# Fitting a minibinder to a YCII-related protein

The surface to be covered is a mostly helical patch, bordered by a strand and a loop, on a YCII-related domain-containing protein from unclassified Chloroflexota. A 68-residue minibinder meets it mainly through its second and third helices.

Target sequence: MKYMLLLCDADATAYENMPKAEMDKAYARIGQWWGEKQQKGVIAEGAQLQGPDKATTVKAKNGRPVITDGPFIETKEAIGGYAIVNAADLDAAIGVAKEWVSMLPDALVEVRPLVAREQ

Starting binder: MSEEERRERLRALEVLKARARRGLKNPYVAEFYIDVLYNRLMSLPDGADVEKALKDLLELIETAVEAQ

Backbone model:
């Protein structure tokens, strides 16, 4: 079964005071973890997103498209990336998310199953 | 950003990509870092010190190489 993991920062300012060497080590752990998960087929698809300052929102207003700079939700929490994971069940998918948040001091992950298709 | 500055960042990115691909044994790990490096370089403010950024990002790659 496939699950969406929305990889977010709960408070993007949490990293401002982390020493570079400590942040580099965290990225070393994450990169190794990601590469292994991808090589094993646990991560079926995923990518890093650019920051919310690169976002554009398009929404309907009175039946017409309206374009606004920025993300559609203005909060401290920001989506930084995503992964689609192959897992046997929700508990297994949560296990993958737990590994992710263990490597980052302020990580937040939403786990949501994809709509399953019989074929 | 100016065309000259964009070329400077792309040159720095090529140095970083080459180092990551040469040093990281798992190609999925190497490509993960290349995306991080691209995002870091292209997110620098206009007029940023690209040479310093290159040095800092090489240190990130070396940390990853040492950890594998």
């Amino acid at each position: 079964m496939k699950y969406m993991l929305l990889l977010c920062d709960a408070d993007a300012t949490a990293y401002e005071n982390m020493p570079k060497a400590e942040m580099d080590k965290a990225y070393a752990r994450i990169g190794q973890w990601w590469g292994e998960k991808q090589q094993k087929g646990v991560i079926a698809e995923g990518a890093q997103l650019q920051g919310p300052d690169k976002a554009t929102t398009v929404k309907a207003k009175n039946g017409r498209p309206v374009i606004t700079d920025g993300p559609f939700i203005e909060t401290k929490e920001a989506i930084g990336g995503y992964a689609i994971v192959n897992a046997a069940d929700l508990d297994a998918a949560i296990g993958v998310a737990k590994e992710w948040v263990s490597m980052l001091p302020d990580a937040l992950v939403e786990v949501r199953p994809l709509v399953a298709r019989e074929q | 950003m100016s065309e000259e500055e964009r070329r400077e960042r792309l040159r720095a990115l090529e140095v970083l990509k080459a180092r990551a691909r040469r040093g990281l044994k798992n190609p999925y790990v190497a490509e993960f870092y290349i995306d991080v490096l691209y995002n870091r370089l292209m997110s620098l403010p206009d007029g940023a010190d690209v040479e310093k950024a290159l040095k800092d990002l090489l240190e990130l790659i070396e940390t990853a190489v040492e950890a594998q």

All structures and outcomes here are computed, and none has been tested experimentally. Each mutant is made from, and compared with, the best design so far. Residues are the binder's unless marked as the target's.

## Asn39Tyr

Problem: Is it correct that Asn39Tyr improves predicted binding?

Solution: No, it underperforms. Both side chains rest against target Gln50 from helix 2, so the ring finds no new partner, while Tyr33 loses its packing on target Tyr27 and Gly31.

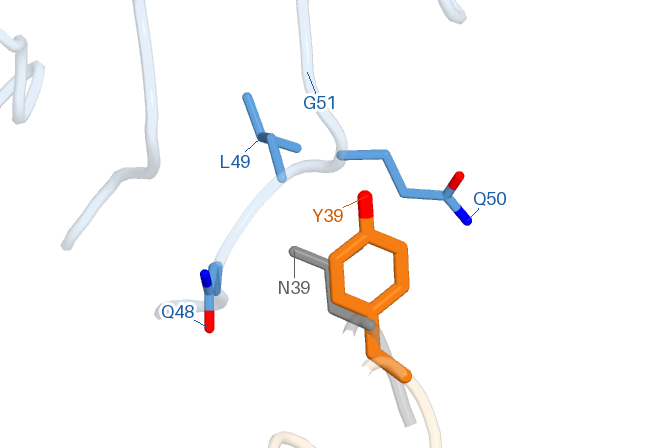
Asn39Tyr beside target Gln48, Leu49, Gln50 and Gly51, with the old side chain gray, the new orange and the target blue. Throughout, dashed lines are the polar contacts of just the one model drawn; the text goes by what most predictions agree on, which may be fewer bonds.

## Ala64Glu

Problem: Does predicted binding drop with Ala64Glu?

Solution: Yes, steeply. Ala64 in helix 3 lies against target Ala28, and with glutamate the binder cannot be placed reliably. This close, nonpolar contact probably cannot accommodate a long, charged side chain.

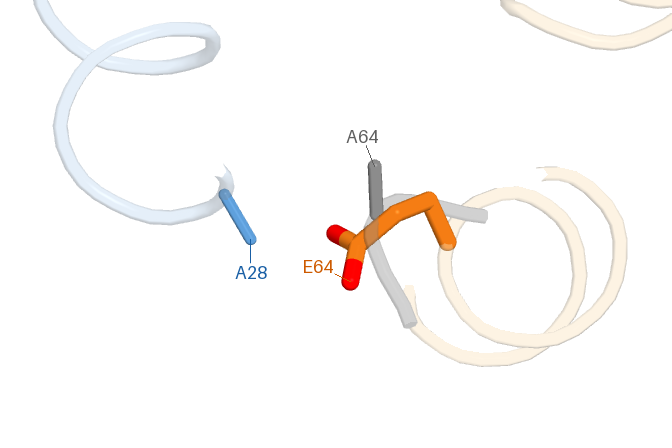
Ala64Glu beside target Ala28.

## Ala53Lys

Problem: Would you expect Ala53Lys to loosen the binder's hold?

Solution: Yes, the predicted hold loosens greatly. Neither side chain at this helix 3 position consistently reaches the target, so contacts leave the loss unexplained.

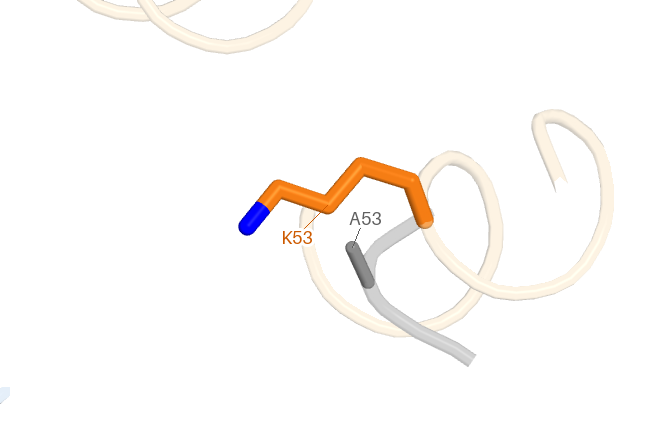
Ala53Lys, with no target residue close enough to show.

## Val29Glu/Val36Tyr/Ala67Glu

Problem: What would you expect from Val29Glu/Val36Tyr/Ala67Glu?

Solution: Expect stronger binding, and all three replacements are carried forward. In helix 2, Val36 touches only target Tyr27, whereas tyrosine also reaches target Met23 and Asp24, hydrogen bonding to the aspartate's side chain and backbone. Glu29 keeps valine's packing on target Gly31 and Gln32, and Glu67 in helix 3 has no steady partner. The binder also shifts, and this mutant alone cannot apportion credit.

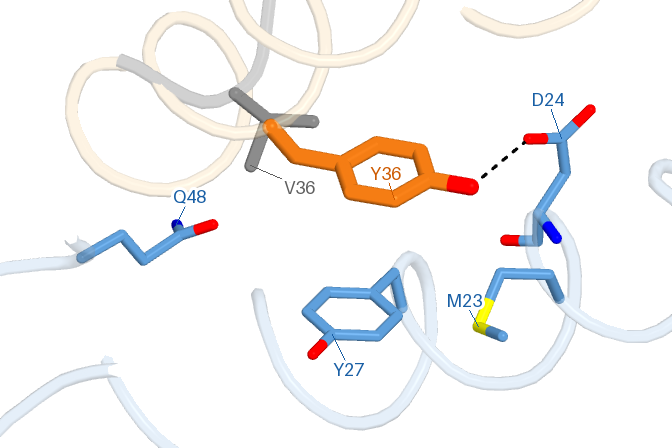
Val36Tyr among target Met23, Asp24, Tyr27 and Gln48.

## Glu29Tyr

Problem: How does Glu29Tyr bind compared with the best design so far?

Solution: About equally in the prediction, so Glu29 stays. Tyrosine keeps the packing on target Gly31 and Gln32 and adds a hydrogen bond to the backbone of target Ala28. An extra bond need not bring a net gain.

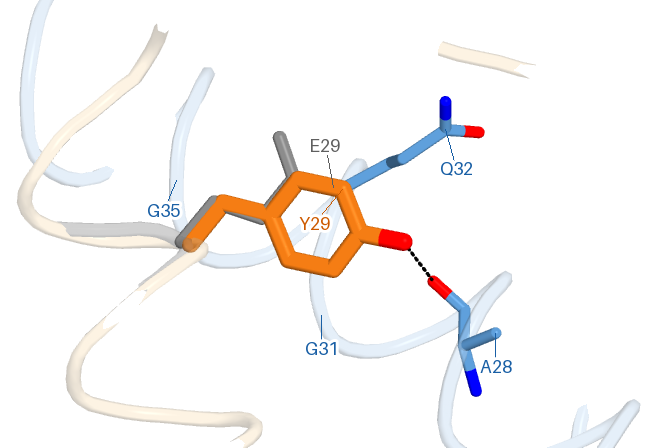
Glu29Tyr near target Ala28, Gly31, Gln32 and Gly35.

## Arg21Glu

Problem: Is it correct that Arg21Glu outperforms the best design so far?

Solution: Yes, it is predicted to bind better and is carried forward. Neither side chain in helix 1 steadily touches the target, so the charge reversal presumably acts indirectly. Elsewhere, Tyr33 gains a hydrogen bond to the backbone of target Ala28, and Leu60 settles against that same residue.

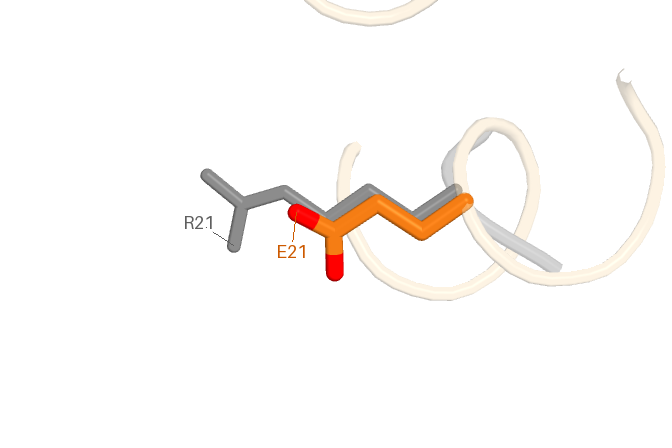
Arg21Glu, with no target residue close enough to show.

## Tyr33Phe/Tyr36Arg/Tyr38His

Problem: Does Tyr33Phe/Tyr36Arg/Tyr38His lower predicted binding?

Solution: Yes, sharply. Phe33 lacks the hydroxyl that bonds to target Ala28, Arg36 gives up the hydrogen bonds to target Asp24, and His38 loses tyrosine's contact with target Gln50. The binder shifts, and any of these helix 2 replacements could be responsible.

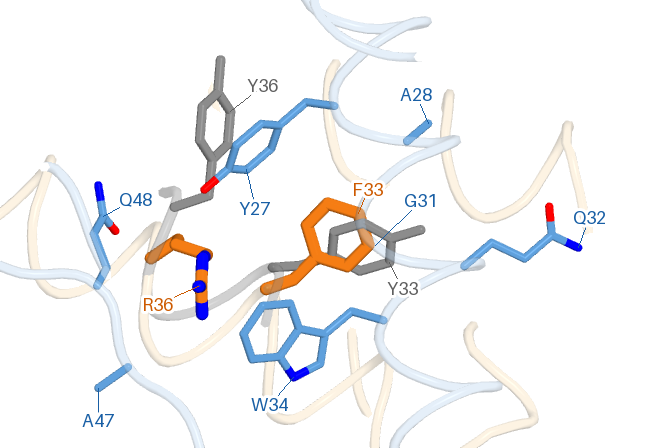
Tyr36Arg and Tyr33Phe near target Tyr27, Ala28, Gly31 and Gln48.

## Glu29Val

Problem: Would you expect Glu29Val to loosen the hold?

Solution: Yes, the modelled hold loosens. Valine still covers target Gly31 and Gln32 and adds Gly35, but Tyr36 loses target Met23, and Glu67 loses a hydrogen bond it has by now formed with target Gln32. Since glutamate and tyrosine both fare better, a longer, polar-tipped side chain may suit this site.

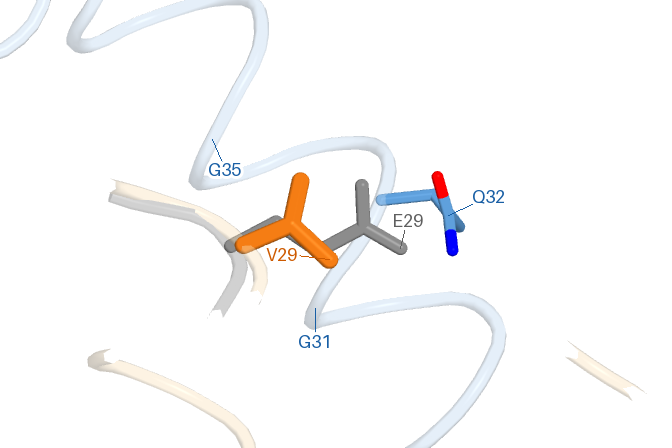
Glu29Val against target Gly31, Gln32 and Gly35.

## Tyr33Phe/Asp35Leu/Tyr38Trp

Problem: What would you expect from Tyr33Phe/Asp35Leu/Tyr38Trp?

Solution: Expect much weaker binding. Trp38 retains target Gln50, but Phe33 again cannot hydrogen bond to target Ala28, and Leu35 loses aspartate's faint contact with target Gln48. Phe32 also leaves that glutamine. The missing hydroxyl is a suspect, though it is not tested alone.

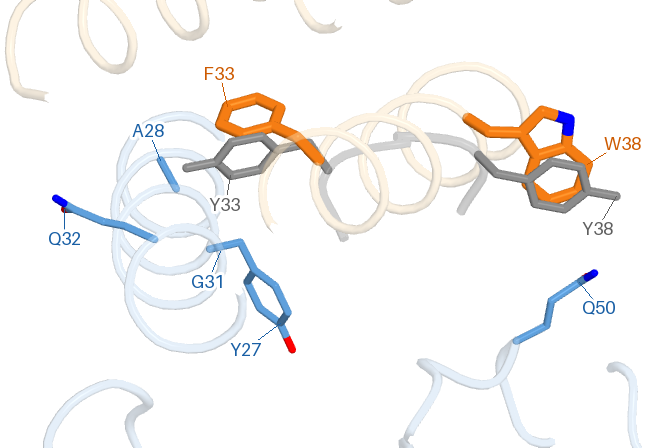
Tyr33Phe and Tyr38Trp near target Tyr27, Ala28, Gly31 and Gln50.

## Tyr36Val

Problem: How does Tyr36Val bind compared with the best design so far?

Solution: More weakly, in the prediction. Valine keeps only target Tyr27, surrendering the packing on target Met23 and Asp24 and the hydrogen bonds to the latter. This reversion isolates position 36 and suggests that tyrosine's reach and hydroxyl contribute to the earlier gain.

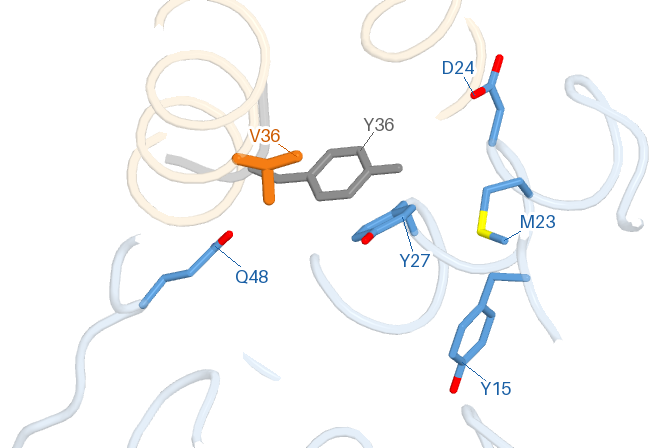
Tyr36Val among target Met23, Asp24 and Tyr27.

## Glu29Ser/Tyr36Ile/Asn39Gln

Problem: Is it correct that Glu29Ser/Tyr36Ile/Asn39Gln improves predicted binding?

Solution: No, it underperforms. Ser29 trades packing for a hydrogen bond to the backbone of target Gly31, and Ile36, like valine, reaches only target Tyr27. Asn39 now bonds to the backbone of target Leu49, whereas Gln39 merely rests on target Gln50.

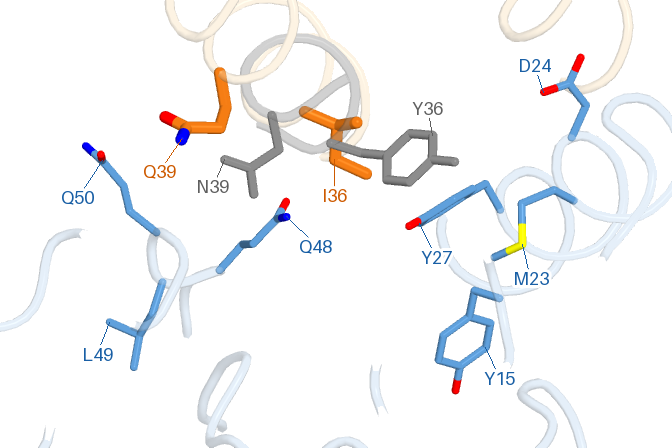
Tyr36Ile and Asn39Gln near target Asp24, Tyr27, Leu49 and Gln50.

## Glu29Asn/Tyr36Leu/Arg40Tyr

Problem: Does predicted binding drop with Glu29Asn/Tyr36Leu/Arg40Tyr?

Solution: Yes, heavily. Arg40 in helix 2 forms a salt bridge with target Asp24, which neutral tyrosine cannot reproduce. Leu36 abandons that aspartate too, despite gaining a backbone hydrogen bond with target Gln48, and Asn29 loses target Gln32. Removing these partners of the acidic group together is plausibly costly.

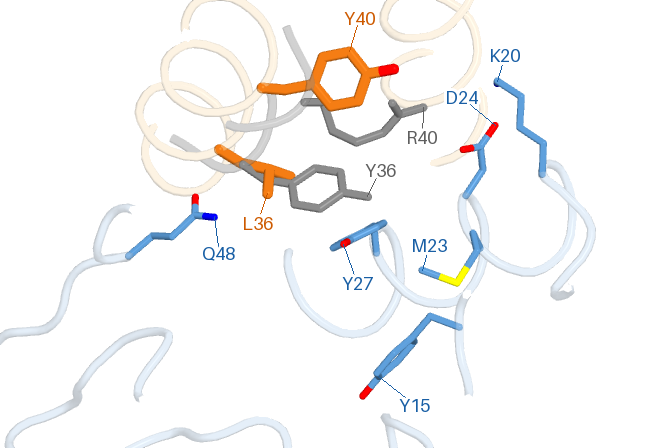
Tyr36Leu and Arg40Tyr near target Lys20, Asp24, Tyr27 and Gln48.

## Tyr28Arg/Tyr36Val/Asn39Met

Problem: Would you expect Tyr28Arg/Tyr36Val/Asn39Met to loosen the hold?

Solution: Yes, the predicted hold is far looser. Arg28 in helix 2 preserves the packing on target Gln38 and Gln39, but Val36 only grazes the target, and Met39 has no amide to bond with target Leu49. The loss exceeds that of Tyr36Val alone, suggesting that the other replacements add to it.

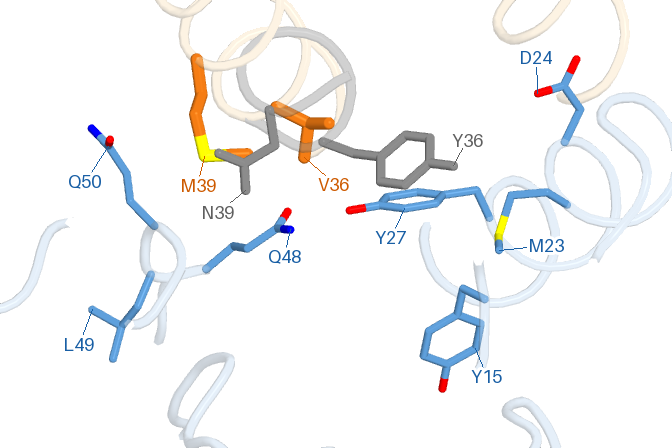
Tyr36Val and Asn39Met near target Tyr27, Gln48, Leu49 and Gln50.

## Glu29Lys/Phe32Tyr/Leu60Val

Problem: What would you expect from Glu29Lys/Phe32Tyr/Leu60Val?

Solution: Expect far weaker binding, with no dependable placement of the binder. The mutant reverses the charge beside target Gln32, adds a hydroxyl to the ring beside target Trp34, and shortens the helix 3 side chain covering target Asp24 and Ala28. These effects cannot be separated.

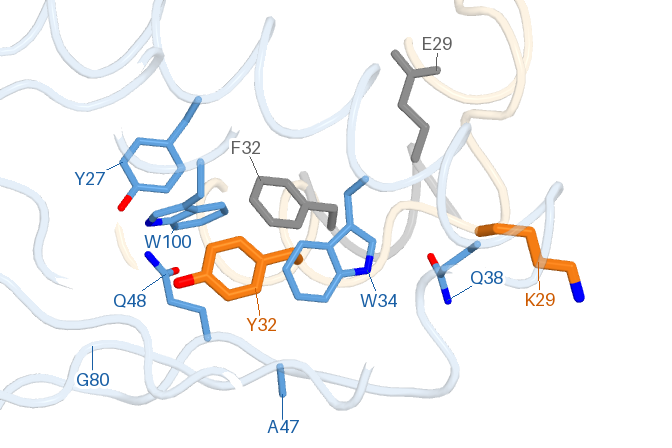
Phe32Tyr and Glu29Lys with target Tyr27, Trp34, Gln38 and Gln48.

## Phe32Ala

Problem: How does Phe32Ala bind compared with the best design so far?

Solution: Far more weakly in the prediction, which finds no reliable arrangement. Phe32 nestles among target Tyr27, Ile30, Gly31, Trp34 and Gln48, and its backbone hydrogen bonds to that glutamine. A methyl group cannot fill this largely hydrophobic hollow, so the ring appears to anchor helix 2.

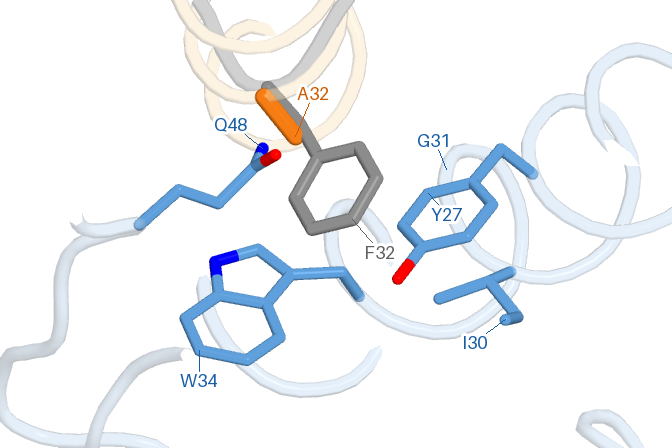
Phe32Ala, overlaid on the earlier design's pose, among target Tyr27, Ile30, Gly31, Trp34 and Gln48.

## Tyr38Glu

Problem: Is it correct that Tyr38Glu improves predicted binding?

Solution: No, it underperforms. Tyrosine lies against Gln50 in the target's loop, while glutamate makes no lasting contact. Asn39 also loses its bond to target Leu49, so the ring may steady this edge of the interface.

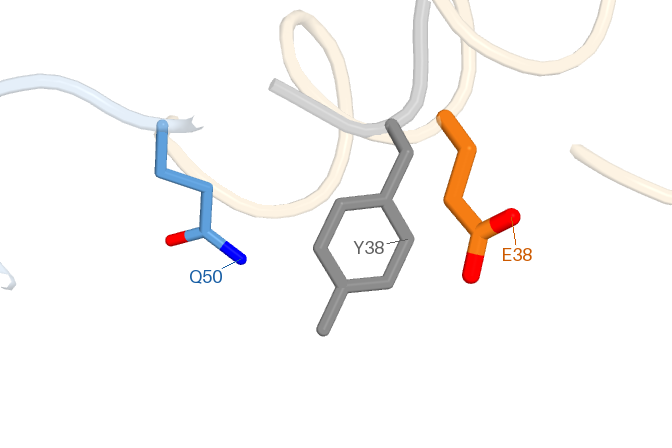
Tyr38Glu beside target Gln50.

## Phe32Tyr/Tyr36Leu/Leu57Glu

Problem: Does Phe32Tyr/Tyr36Leu/Leu57Glu lower predicted binding?

Solution: Yes, it falls. Tyr32 keeps most of phenylalanine's contacts but loses target Tyr27, and Leu36 touches that residue alone. Glu57 in helix 3 gives up leucine's faint contact with target Asp24. The hollow can apparently admit tyrosine, though its individual cost is unknown.

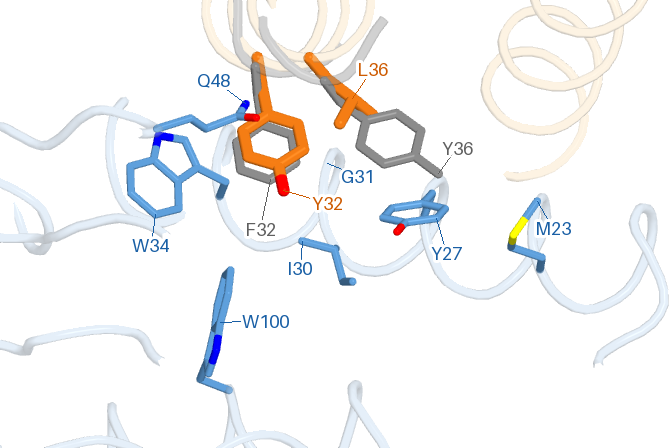
Phe32Tyr and Tyr36Leu among target Met23, Tyr27, Ile30 and Trp34.

## Glu29Leu/Tyr33Leu/Leu60His

Problem: Would you expect Glu29Leu/Tyr33Leu/Leu60His to loosen the hold?

Solution: Yes, the modelled hold loosens greatly. Leu29 loses steady contact, and Leu33 cannot hydrogen bond to target Ala28. His60 gains a bond to target Asp24, but the binder shifts, and the links from Asn26 and Tyr28 to target Gln39 disappear.

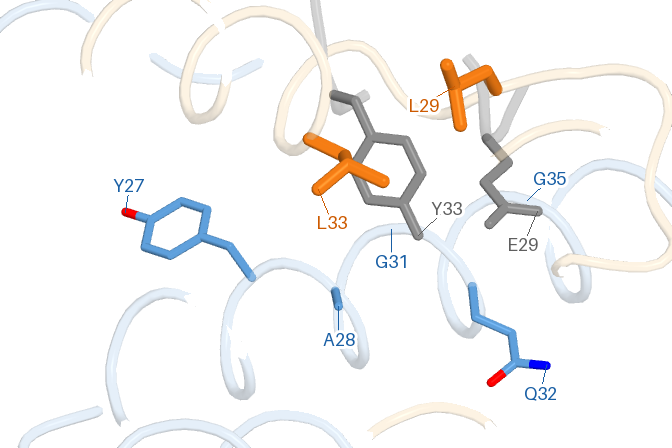
Tyr33Leu and Glu29Leu near target Tyr27, Ala28, Gly31 and Gln32.

## Asn39Gln

Problem: What would you expect from Asn39Gln?

Solution: Expect weaker binding. Glutamine offers the same amide one carbon farther out, yet it only brushes the target and loses the backbone bond to target Leu49. Tyr38 also leaves target Gln50. Length seems to matter here as well as chemistry.

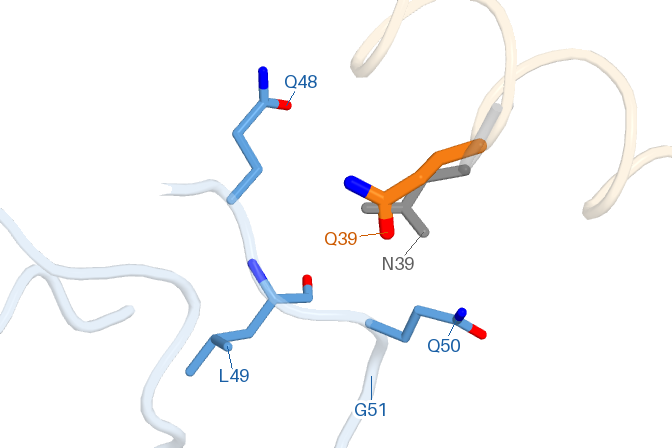
Asn39Gln beside target Gln48, Leu49, Gln50 and Gly51.

## What this target wants

The best design overall carries Arg21Glu/Val29Glu/Val36Tyr/Ala67Glu. It is predicted to bind far better than the start, with a confidently modelled interface.

Final binder: MSEEERRERLRALEVLKARAERGLKNPYEAEFYIDYLYNRLMSLPDGADVEKALKDLLELIETAVEEQ

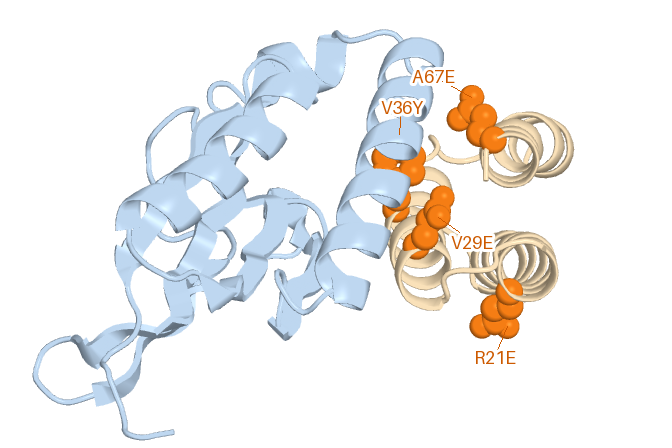
The final complex, with the target pale blue, the binder pale orange and side chains that differ from the start as orange spheres.

The predictions favor an interface carried by helix 2. Phe32 fills the hollow by target Ile30 and Trp34, and Tyr36 supplies both reach and hydrogen bonding at target Asp24. At the edge, they favor a ring at position 38 against target Gln50 and the short amide of Asn39 at target Leu49. Position 29 prefers a long, polar-tipped side chain to valine. Tyr33's hydroxyl, Arg40's salt bridge and Leu60's packing look worth keeping, although they are only replaced in combinations.

The same predictions argue against shrinking Phe32 or Tyr36, enlarging Asn39, or putting glutamate at position 38 or 64. Away from the interface, they favor glutamate over arginine at position 21 and alanine over lysine at 53, for reasons the contacts do not reveal.